Q: What surface of the target does this nanobody cover?

A: It lies across a mostly helical face of the enamine deaminase RidA from Actinomycetes and reaches onto the neighbouring loops. The patch mixes nonpolar, polar and charged side chains.

Q: The target sequence is: MGPYSTAIRSNGFVHLSGQGGLDPATGERVPGGIQAETMQTVANIEALLGRAGLSLMDLVSVTCYLVDLGEWEMMNRAYSTALGDARPVRTAVGVSALPFGLRLEMTAIADAAR

The starting nanobody is: QVQLVESGGGLVQAGDSLTLSCAASGRTGTKKFSGWFRQHPGKEREFVASIYGSRRITYYADSVKGRFTISRDDVKNMVYLQMNSLKPEDTAVYYCAALVYLRGSGGPGAHFYWGQGTQVTVSS

Predicted complex (target, then binder):
Amino acid sequence: MGPYSTAIRSNGFVHLSGQGGLDPATGERVPGGIQAETMQTVANIEALLGRAGLSLMDLVSVTCYLVDLGEWEMMNRAYSTALGDARPVRTAVGVSALPFGLRLEMTAIADAAR
Amino acid sequence: QVQLVESGGGLVQAGDSLTLSCAASGRTGTKKFSGWFRQHPGKEREFVASIYGSRRITYYADSVKGRFTISRDDVKNMVYLQMNSLKPEDTAVYYCAALVYLRGSGGPGAHFYWGQGTQVTVSS
């Protein structure tokens, strides 16, 4: 556990720390590449939102950090599938590395005022 | 707990077909993703095909599109992979995977369950 909160509610919004494709039971990166990591990342975000009484439909903003932008299309397929009808604004950028050897990390903000 | 068991692998010749099956047992939960991944010797597992949600949205890796078909029988808790026009490049251990929400208040959300794998070997 790091020196930060995983979620903070402030002024009607819930701010989530960066989430990755880590198995919630073991803390290890899931196998299966960017598709599996994306699916698990969104599932982890959904679980955190659920603790706040929210769902993916409450997301307003997502930033995706990818180590390899060549995997963007594959990430996007998994992301779109996992989000269903949810349509937050999104930015995707390339980075040199992520912790735990992750291919993808996502930060997110949800609207808790509805 | 969900347990996944693959079957249907084997040794075949290029051009042949195989059907892989994946049986799920245990708590049924809400499955958002069911799919097949494969692992070539010395490589990480890679995506092959998926079927998602109640609308059964399917996706395929470019390398198998048009040759492989994923399907799902929700009554029997089975997922299938029909593999046609097999090539030596398809040789791998094939894994069934599912992303499952386990029911229960305060539960940990969803995580992947994996089968033990079934070997498919395609000789030239």
């Amino acid at each position: 556990m790091g020196p930060y909160s995983t979620a903070i509610r402030s002024n009607g919004f819930v701010h989530l720390s960066g989430q990755g494709g880590l198995d919630p039971a073991t803390g290890e990166r899931v196998p299966g590449g960017i598709q599996a990591e994306t699916m698990q990342t969104v599932a982890n975000i959904e679980a955190l939102l659920g603790r706040a009484g929210l769902s993916l439909m409450d997301l307003v903003s997502v930033t995706c950090y990818l180590v390899d932008l060549g995997e963007w299309e594959m990430m996007n397929r998994a992301y779109s599938t996992a989000l269903g009808d949810a349509r937050p604004v999104r930015t995707a950028v390339g980075v040199s590395a992520l912790p735990f050897g992750l291919r993808l990390e996502m930060t997110a903000i949800a609207d808790a005022a509805r | 707990q969900v347990q996944l068991v693959e079957s249907g692998g084997g040794l075949v010749q290029a051009g042949d077909s195989l059907t892989l099956s994946c049986a799920a047992s245990g708590r049924t939960g809400t499955k958002k993703f069911s799919g097949w991944f494969r692992q070539h010797p010395g490589k990480e597992r890679e995506f092959v095909a998926s079927i998602y949600g109640s609308r059964r949205i399917t996706y395929y890796a470019d390398s198998v599109k048009g040759r492989f078909t994923i399907s799902r029988d929700d009554v029997k808790n089975m997922v299938y992979l029909q593999m046609n026009s097999l090539k030596p490049e398809d040789t791998a251990v094939y894994y069934c995977a599912a992303l499952v929400y386990l029911r229960g208040s305060g539960g940990p959300g969803a995580h992947f369950y994996w089968g033990q794998g079934t070997q498919v070997t395609v000789s030239s």

How should I read the results for each mutant?

A: Every structure and every change in binding is a computed prediction, not a measurement. Each mutant is compared with the parent sequence, meaning the best design so far. Numbering runs sequentially along each chain and follows no antibody scheme.

Q: What does Y52A+L99D do to the nanobody?

A: It is predicted to impair binding severely. In the parent sequence, Y52 in CDR2 and L99 in CDR3 rest against target M39, and Y52 also touches target T81 and hydrogen-bonds to its backbone. The mutant cannot be placed reliably. Removing a ring and putting a charge beside methionine could both be costly.

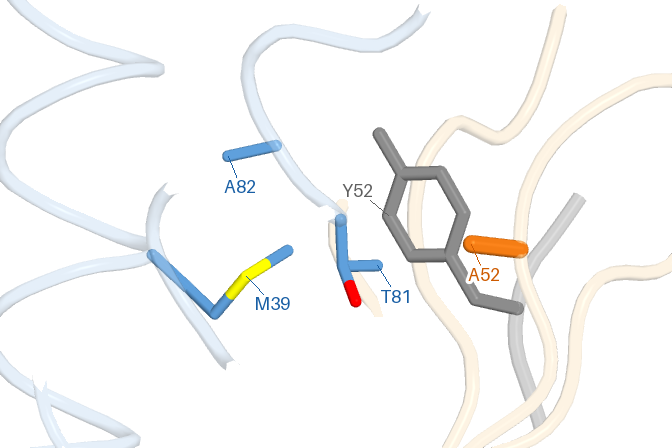
Y52A is shown with the old side chain in gray, the new one in orange, and target M39, T81 and A82 in blue. In every panel, a dashed line is a polar contact in that particular model; the description keeps to bonds found in a majority of the models.

Q: What about G109L+F112I, both in CDR3?

A: This pair is predicted to impair binding. F112 spans target A36, M39 and Q40, whereas isoleucine packs only against A36, with a backbone hydrogen bond to Q40. Position 109 trades a glancing contact with target A47 for one with R51. The reduced coverage may outweigh a new hydrogen bond from binder Y59 to target R77.

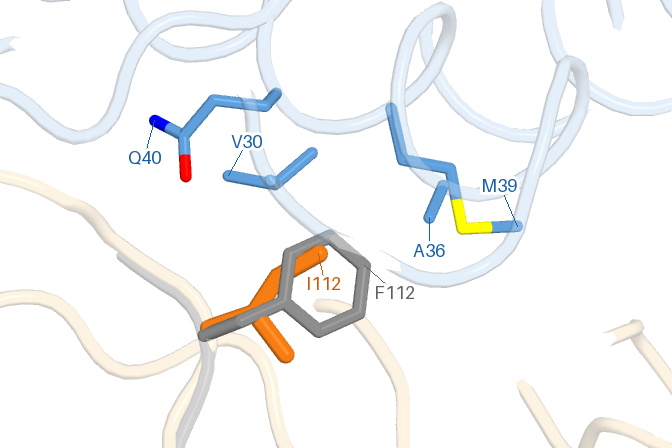
F112I is shown with target V30, A36, M39 and Q40.

Q: How does F33W+Y59W fare?

A: Binding is predicted to be greatly impaired. Position 33 in CDR1 still meets target M39, and position 59 in CDR2 keeps target R77 while adding A78. These contacts do not explain the loss, though tryptophan may be too bulky.

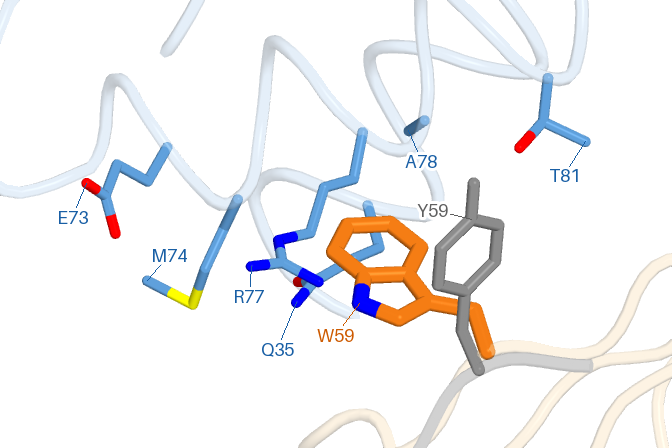
Y59W appears with target residues including R77 and A78.

Q: And G104Y+G109I, in CDR3?

A: The pair is predicted to improve binding, and it becomes the parent sequence. G109 only grazes target A47, but isoleucine settles against target P24, a plausible nonpolar match. Position 104 has no lasting contact either way, and binder Y52 loses its hydrogen bond to target T81. Neither substitution can be credited separately.

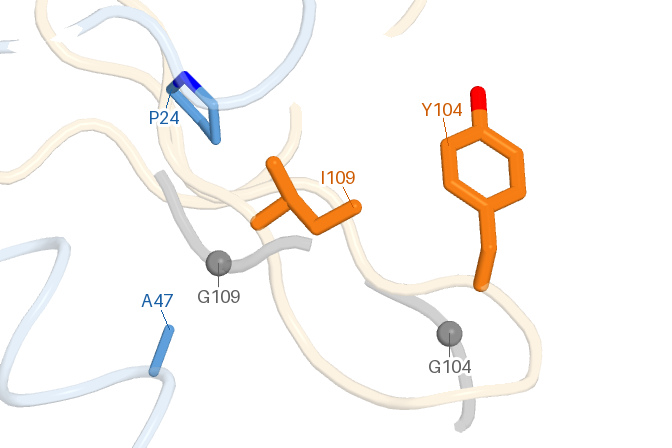
G109I and G104Y are shown with target P24 and A47.

Q: What happens with Y52I+R55H in CDR2?

A: They are predicted to impair binding greatly. Y52 now covers target M39, T81 and A82, of which isoleucine retains only T81. Histidine gives up R55's salt bridge to target D85, and binder Y59 leaves target R77. The loop appears to loosen in several places at once.

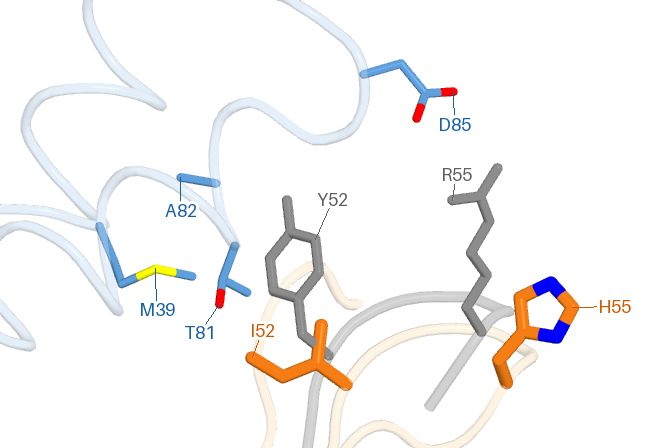
Y52I and R55H appear with target M39, T81, A82 and D85.

Q: What comes of K32A+Y52S+R55D+A110E?

A: A large impairment of binding is predicted, with no dependable model of the complex. In the parent sequence, K32 in CDR1 and R55 pair with target E46 and D85, while A110's backbone bonds to target Q40. Losing the Y52 ring while turning more negative near acidic partners is a likely cause.

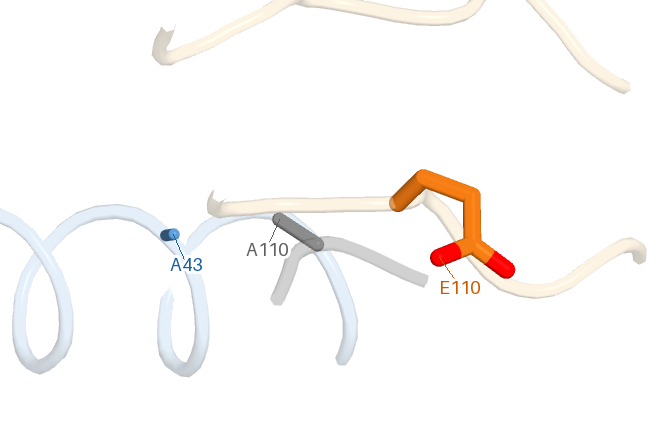
A110E is shown beside target A43.

Q: And F33L+R55P+I57V+Y59I?

A: Predicted binding is essentially unchanged, so the parent sequence stays. L33 keeps target M39, P55 loses the bridge to target D85, and V57 gains target T81, which I59 also meets in place of R77. Binder F47, L99 and P108 gain contacts while Y52, H111 and F112 shed some, so the effects may cancel.

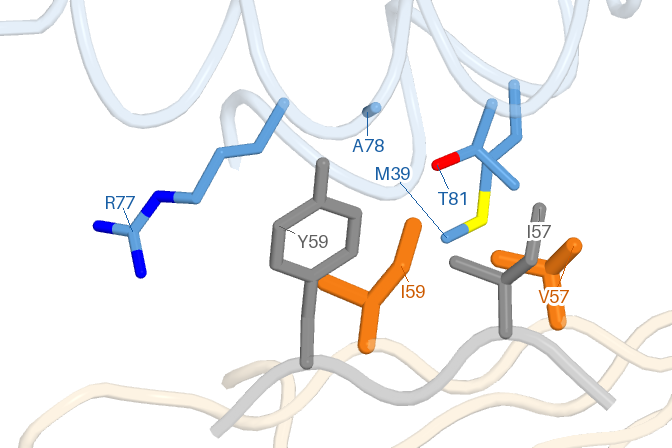
Y59I and I57V appear with target M39, R77, A78 and T81.

Q: What is the result of Y59W+F112V?

A: It is predicted to impair binding sharply. The parent's Y59 lies against target R77, and its F112 against target V30, A36, M39 and Q40. The mutant's placement is uncertain, but valine seems too small to cover that patch, and the tryptophan may contribute too.

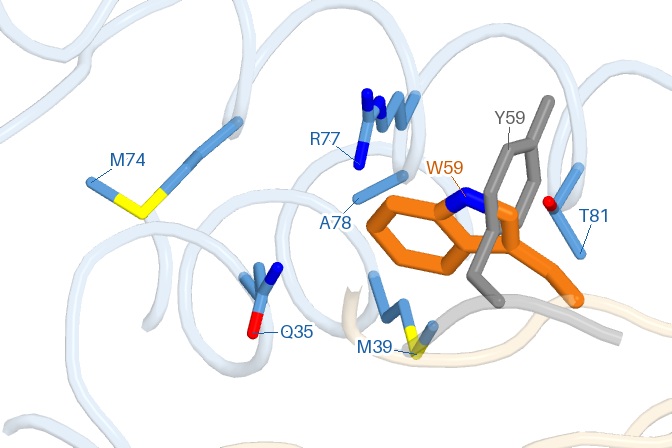
Y59W is shown with target residues including Q35, R77 and T81.

Q: How about Y59V+L99F?

A: Little change in binding is predicted, and neither is kept. Valine still reaches target R77, while F99 extends from target M39 to Q40 and A43. However, binder Y52 comes off M39 and binder F112 off Q40, so the new ring may mostly take over surface that its neighbours already cover.

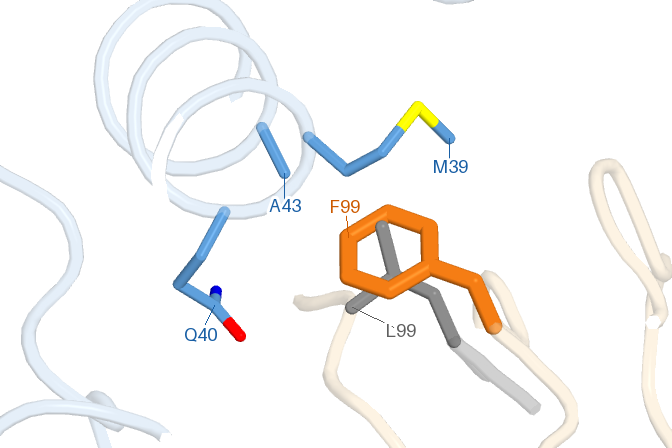
L99F appears with target M39, Q40 and A43.

Q: What does Y52W+Y101P do?

A: This mutant is predicted to impair binding heavily. Tryptophan keeps target M39, T81 and A82, but proline loses Y101's packing against target A43 and E46 and its hydrogen bond to E46. Proline may also distort CDR3, although the larger ring at 52 cannot be cleared of blame.

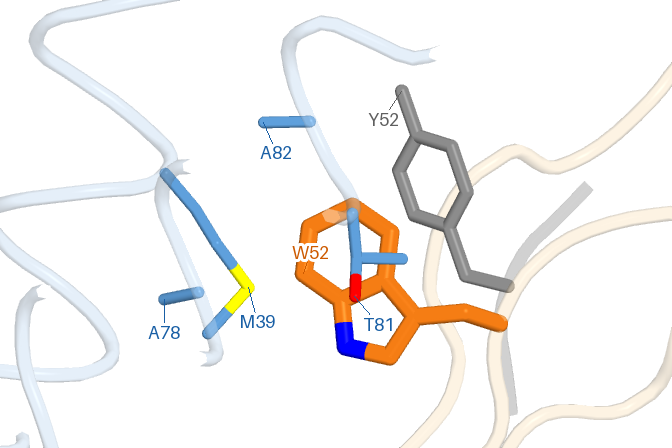
Y52W is shown with target M39, A78, T81 and A82.

Q: And S54R+H111R?

A: Binding is predicted to improve, and both enter the parent sequence. At 111 in CDR3, a hydrogen bond to target D23 becomes a salt bridge, while contact with target P24 and A25 persists. Arginine plausibly suits this loop by offering a charged tip on a long stem. Position 54 in CDR2 has no stable partner before or after, though its added charge could matter.

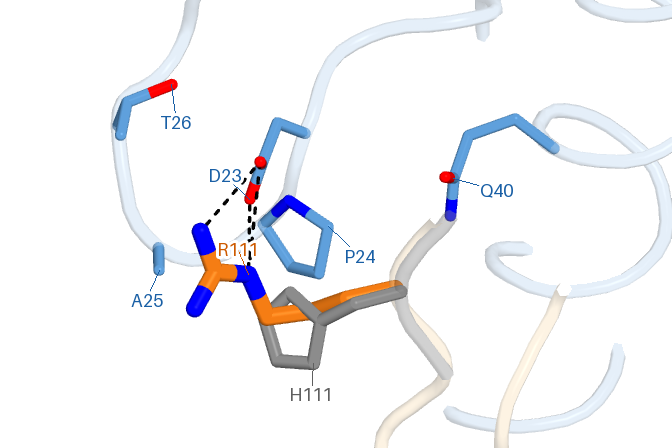
H111R appears with target D23, P24, A25, T26 and Q40.

Q: What follows from K32Y+F112V?

A: The prediction is severely impaired binding, with no trustworthy arrangement of the chains. Tyrosine lacks the charge for K32's salt bridge to target E46, and valine lacks the ring that F112 lays over target V30, A36, M39 and Q40. The recurring losses with a smaller residue at 112 suggest that this ring matters.

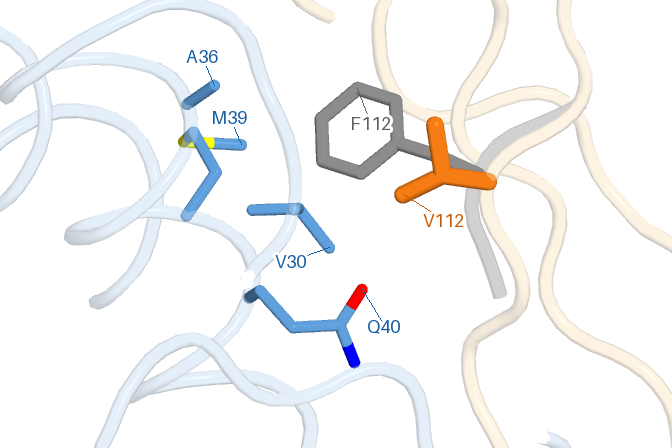
F112V is shown with target V30, A36, M39 and Q40.

Q: How does F33T+R111F turn out?

A: It is predicted to impair binding greatly. F111 still lies against target P24 and A25 but cannot pair with D23. T33 loses target M39, as does binder Y52. Either change could be responsible, and a new salt bridge from binder D62 to target R77 apparently does not compensate.

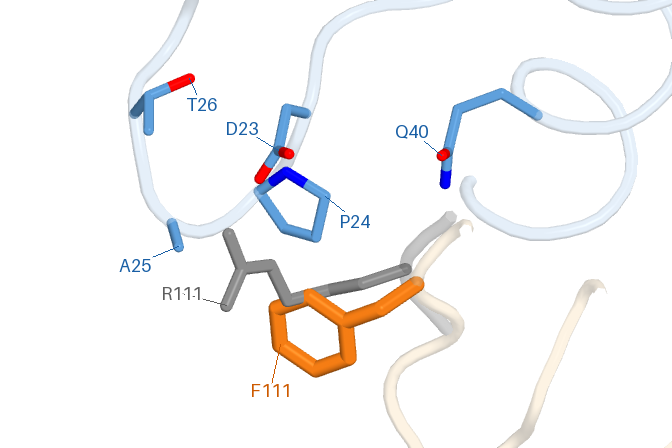
R111F appears with target D23, P24, A25, T26 and Q40.

Q: What about Y59V+A110H?

A: Predicted binding holds about level, and the parent sequence stands. H110 keeps the backbone hydrogen bond to target Q40 and adds target A43, while binder Y101 loses A43 and its hydrogen bond to target E46. V59 stays against target R77, which gains polar contacts with binder Y60 and D62, perhaps offsetting that loss.

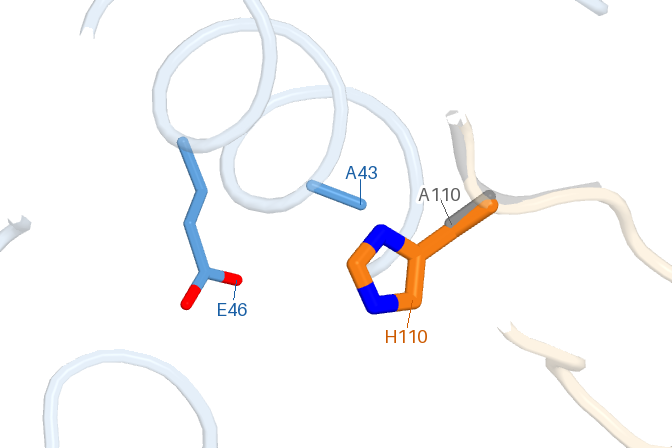
A110H is shown with target A43 and E46.

Q: And G106E+A110H?

A: This combination is predicted to impair binding. Position 106 in CDR3 keeps its backbone hydrogen bond to target R51. H110 again gains target A43 as binder Y101 loses the same contacts, this time with no gains at target R77. That difference may explain the result, as might losing a flexible glycine.

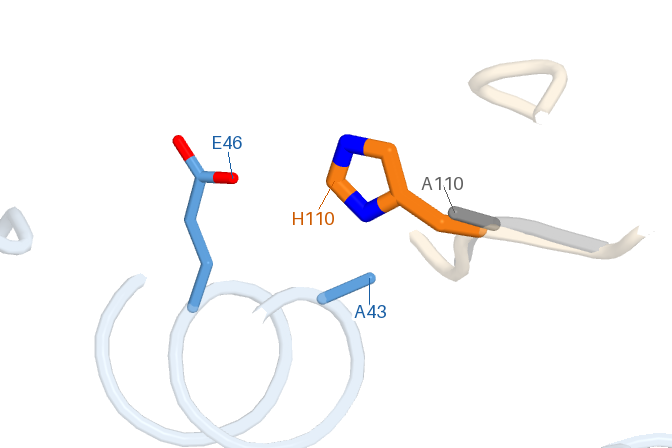
A110H appears beside target A43 and E46.

Q: What does F33A+G53K+R103L+G107L give?

A: It is predicted to improve binding, and all four carry forward. Unlike glycine, L107 leans on target R51, whose long stem can suit a nonpolar partner. A33 only brushes target M39, and positions 53 and 103 remain without a regular partner. Binder R54, I57 and Y59 gain contacts with target D85, T81 and Q35 respectively, while binder E44 loses its bridge to target R29. CDR2 may sit better, but no single cause is isolated.

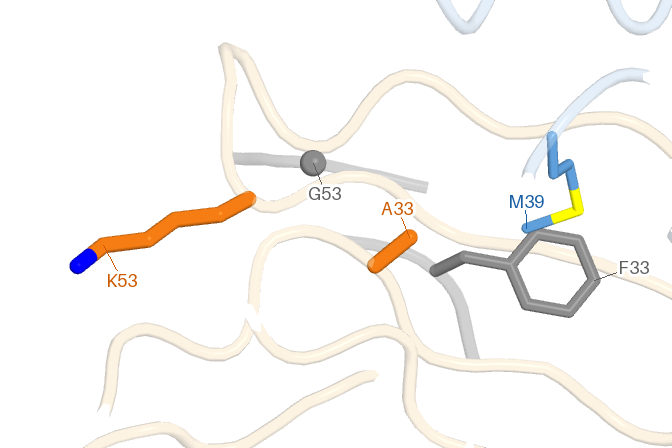
F33A and G53K are shown with target M39.

Q: What of V100A+S105R in CDR3?

A: No appreciable change in binding is predicted, so they are not adopted. Neither position engages the target consistently, before or after. Binder R54, P108 and A110 lose contacts with target D85, R51 and A43 respectively, seemingly at little cost.

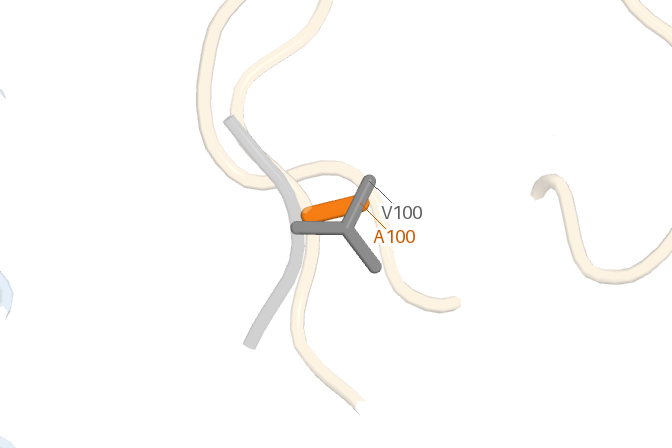
V100A is shown with no target residue near enough to draw.

Q: And K32L+V100A?

A: Binding is expected to stay much the same, leaving the parent sequence in place. L32 gives up the salt bridge and merely skims target A43 and E46, while A100 stays out of contact. Binder R54 switches from target D85 to E46, possibly standing in for the lysine.

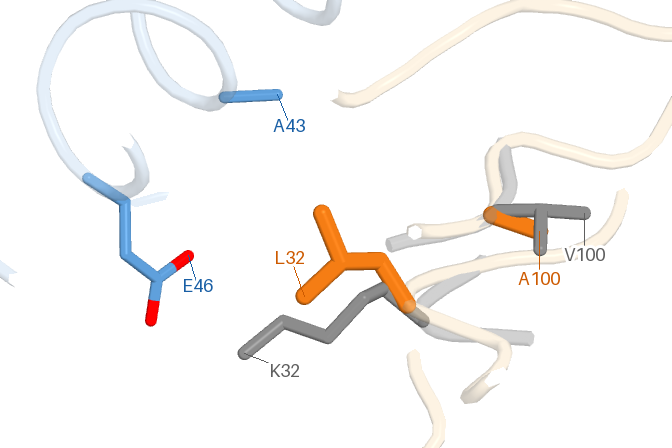
K32L and V100A appear with target A43 and E46.

Q: What does R55N+V100A do?

A: It leaves predicted binding about where it is and is not kept. Asparagine makes only faint contact with target D85, and A100 again has no partner. With the bridges from binder positions 54 and 55 both gone, pairing with D85 looks dispensable.

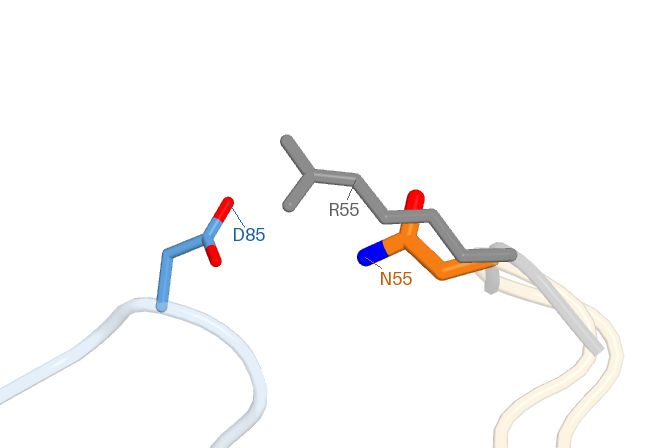
R55N is shown beside target D85.

Q: Which design is best overall?

A: The one combining G104Y+G109I, S54R+H111R and F33A+G53K+R103L+G107L. Together they are predicted to improve binding greatly over the start, and the interface is modelled with confidence.

Its sequence is: QVQLVESGGGLVQAGDSLTLSCAASGRTGTKKASGWFRQHPGKEREFVASIYKRRRITYYADSVKGRFTISRDDVKNMVYLQMNSLKPEDTAVYYCAALVYLLYSGLPIARFYWGQGTQVTVSS

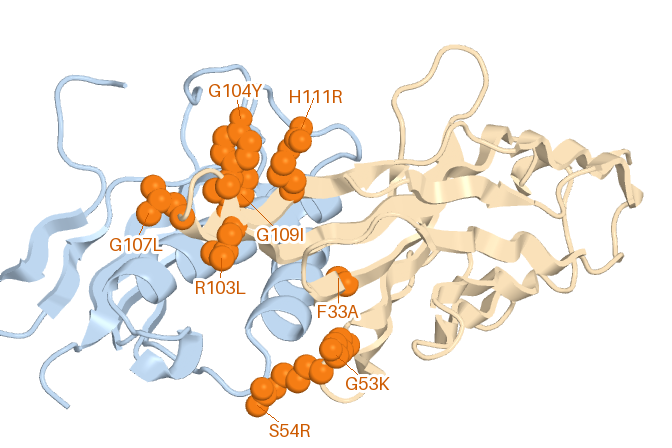
The whole final complex is shown with the target in pale blue, the binder in pale orange, and side chains that differ from the start as orange spheres.

Q: What does this target want from a binder?

A: The predictions favor a nonpolar core around target M39. Binder Y52 covers it along with target T81 and A82, binder F112 spreads across target V30, A36, M39 and Q40, and binder position 99 accepts leucine or phenylalanine. At the rim, they favor arginine at 111 against target D23, isoleucine at 109 against target P24 and leucine at 107 against target R51. Because substitutions always come in groups, these individual roles are inferences.

There is more freedom elsewhere in the binder. Position 33 can be leucine or alanine, position 59 tolerates valine or isoleucine, and the salt bridge from either K32 or R55 can go with little predicted effect. The changes to avoid are those found in mutants with much weaker predicted binding: replacing Y52, shrinking F112, removing the charge at 111, or introducing aspartate at 99, proline at 101, or tryptophan at 33 or 59.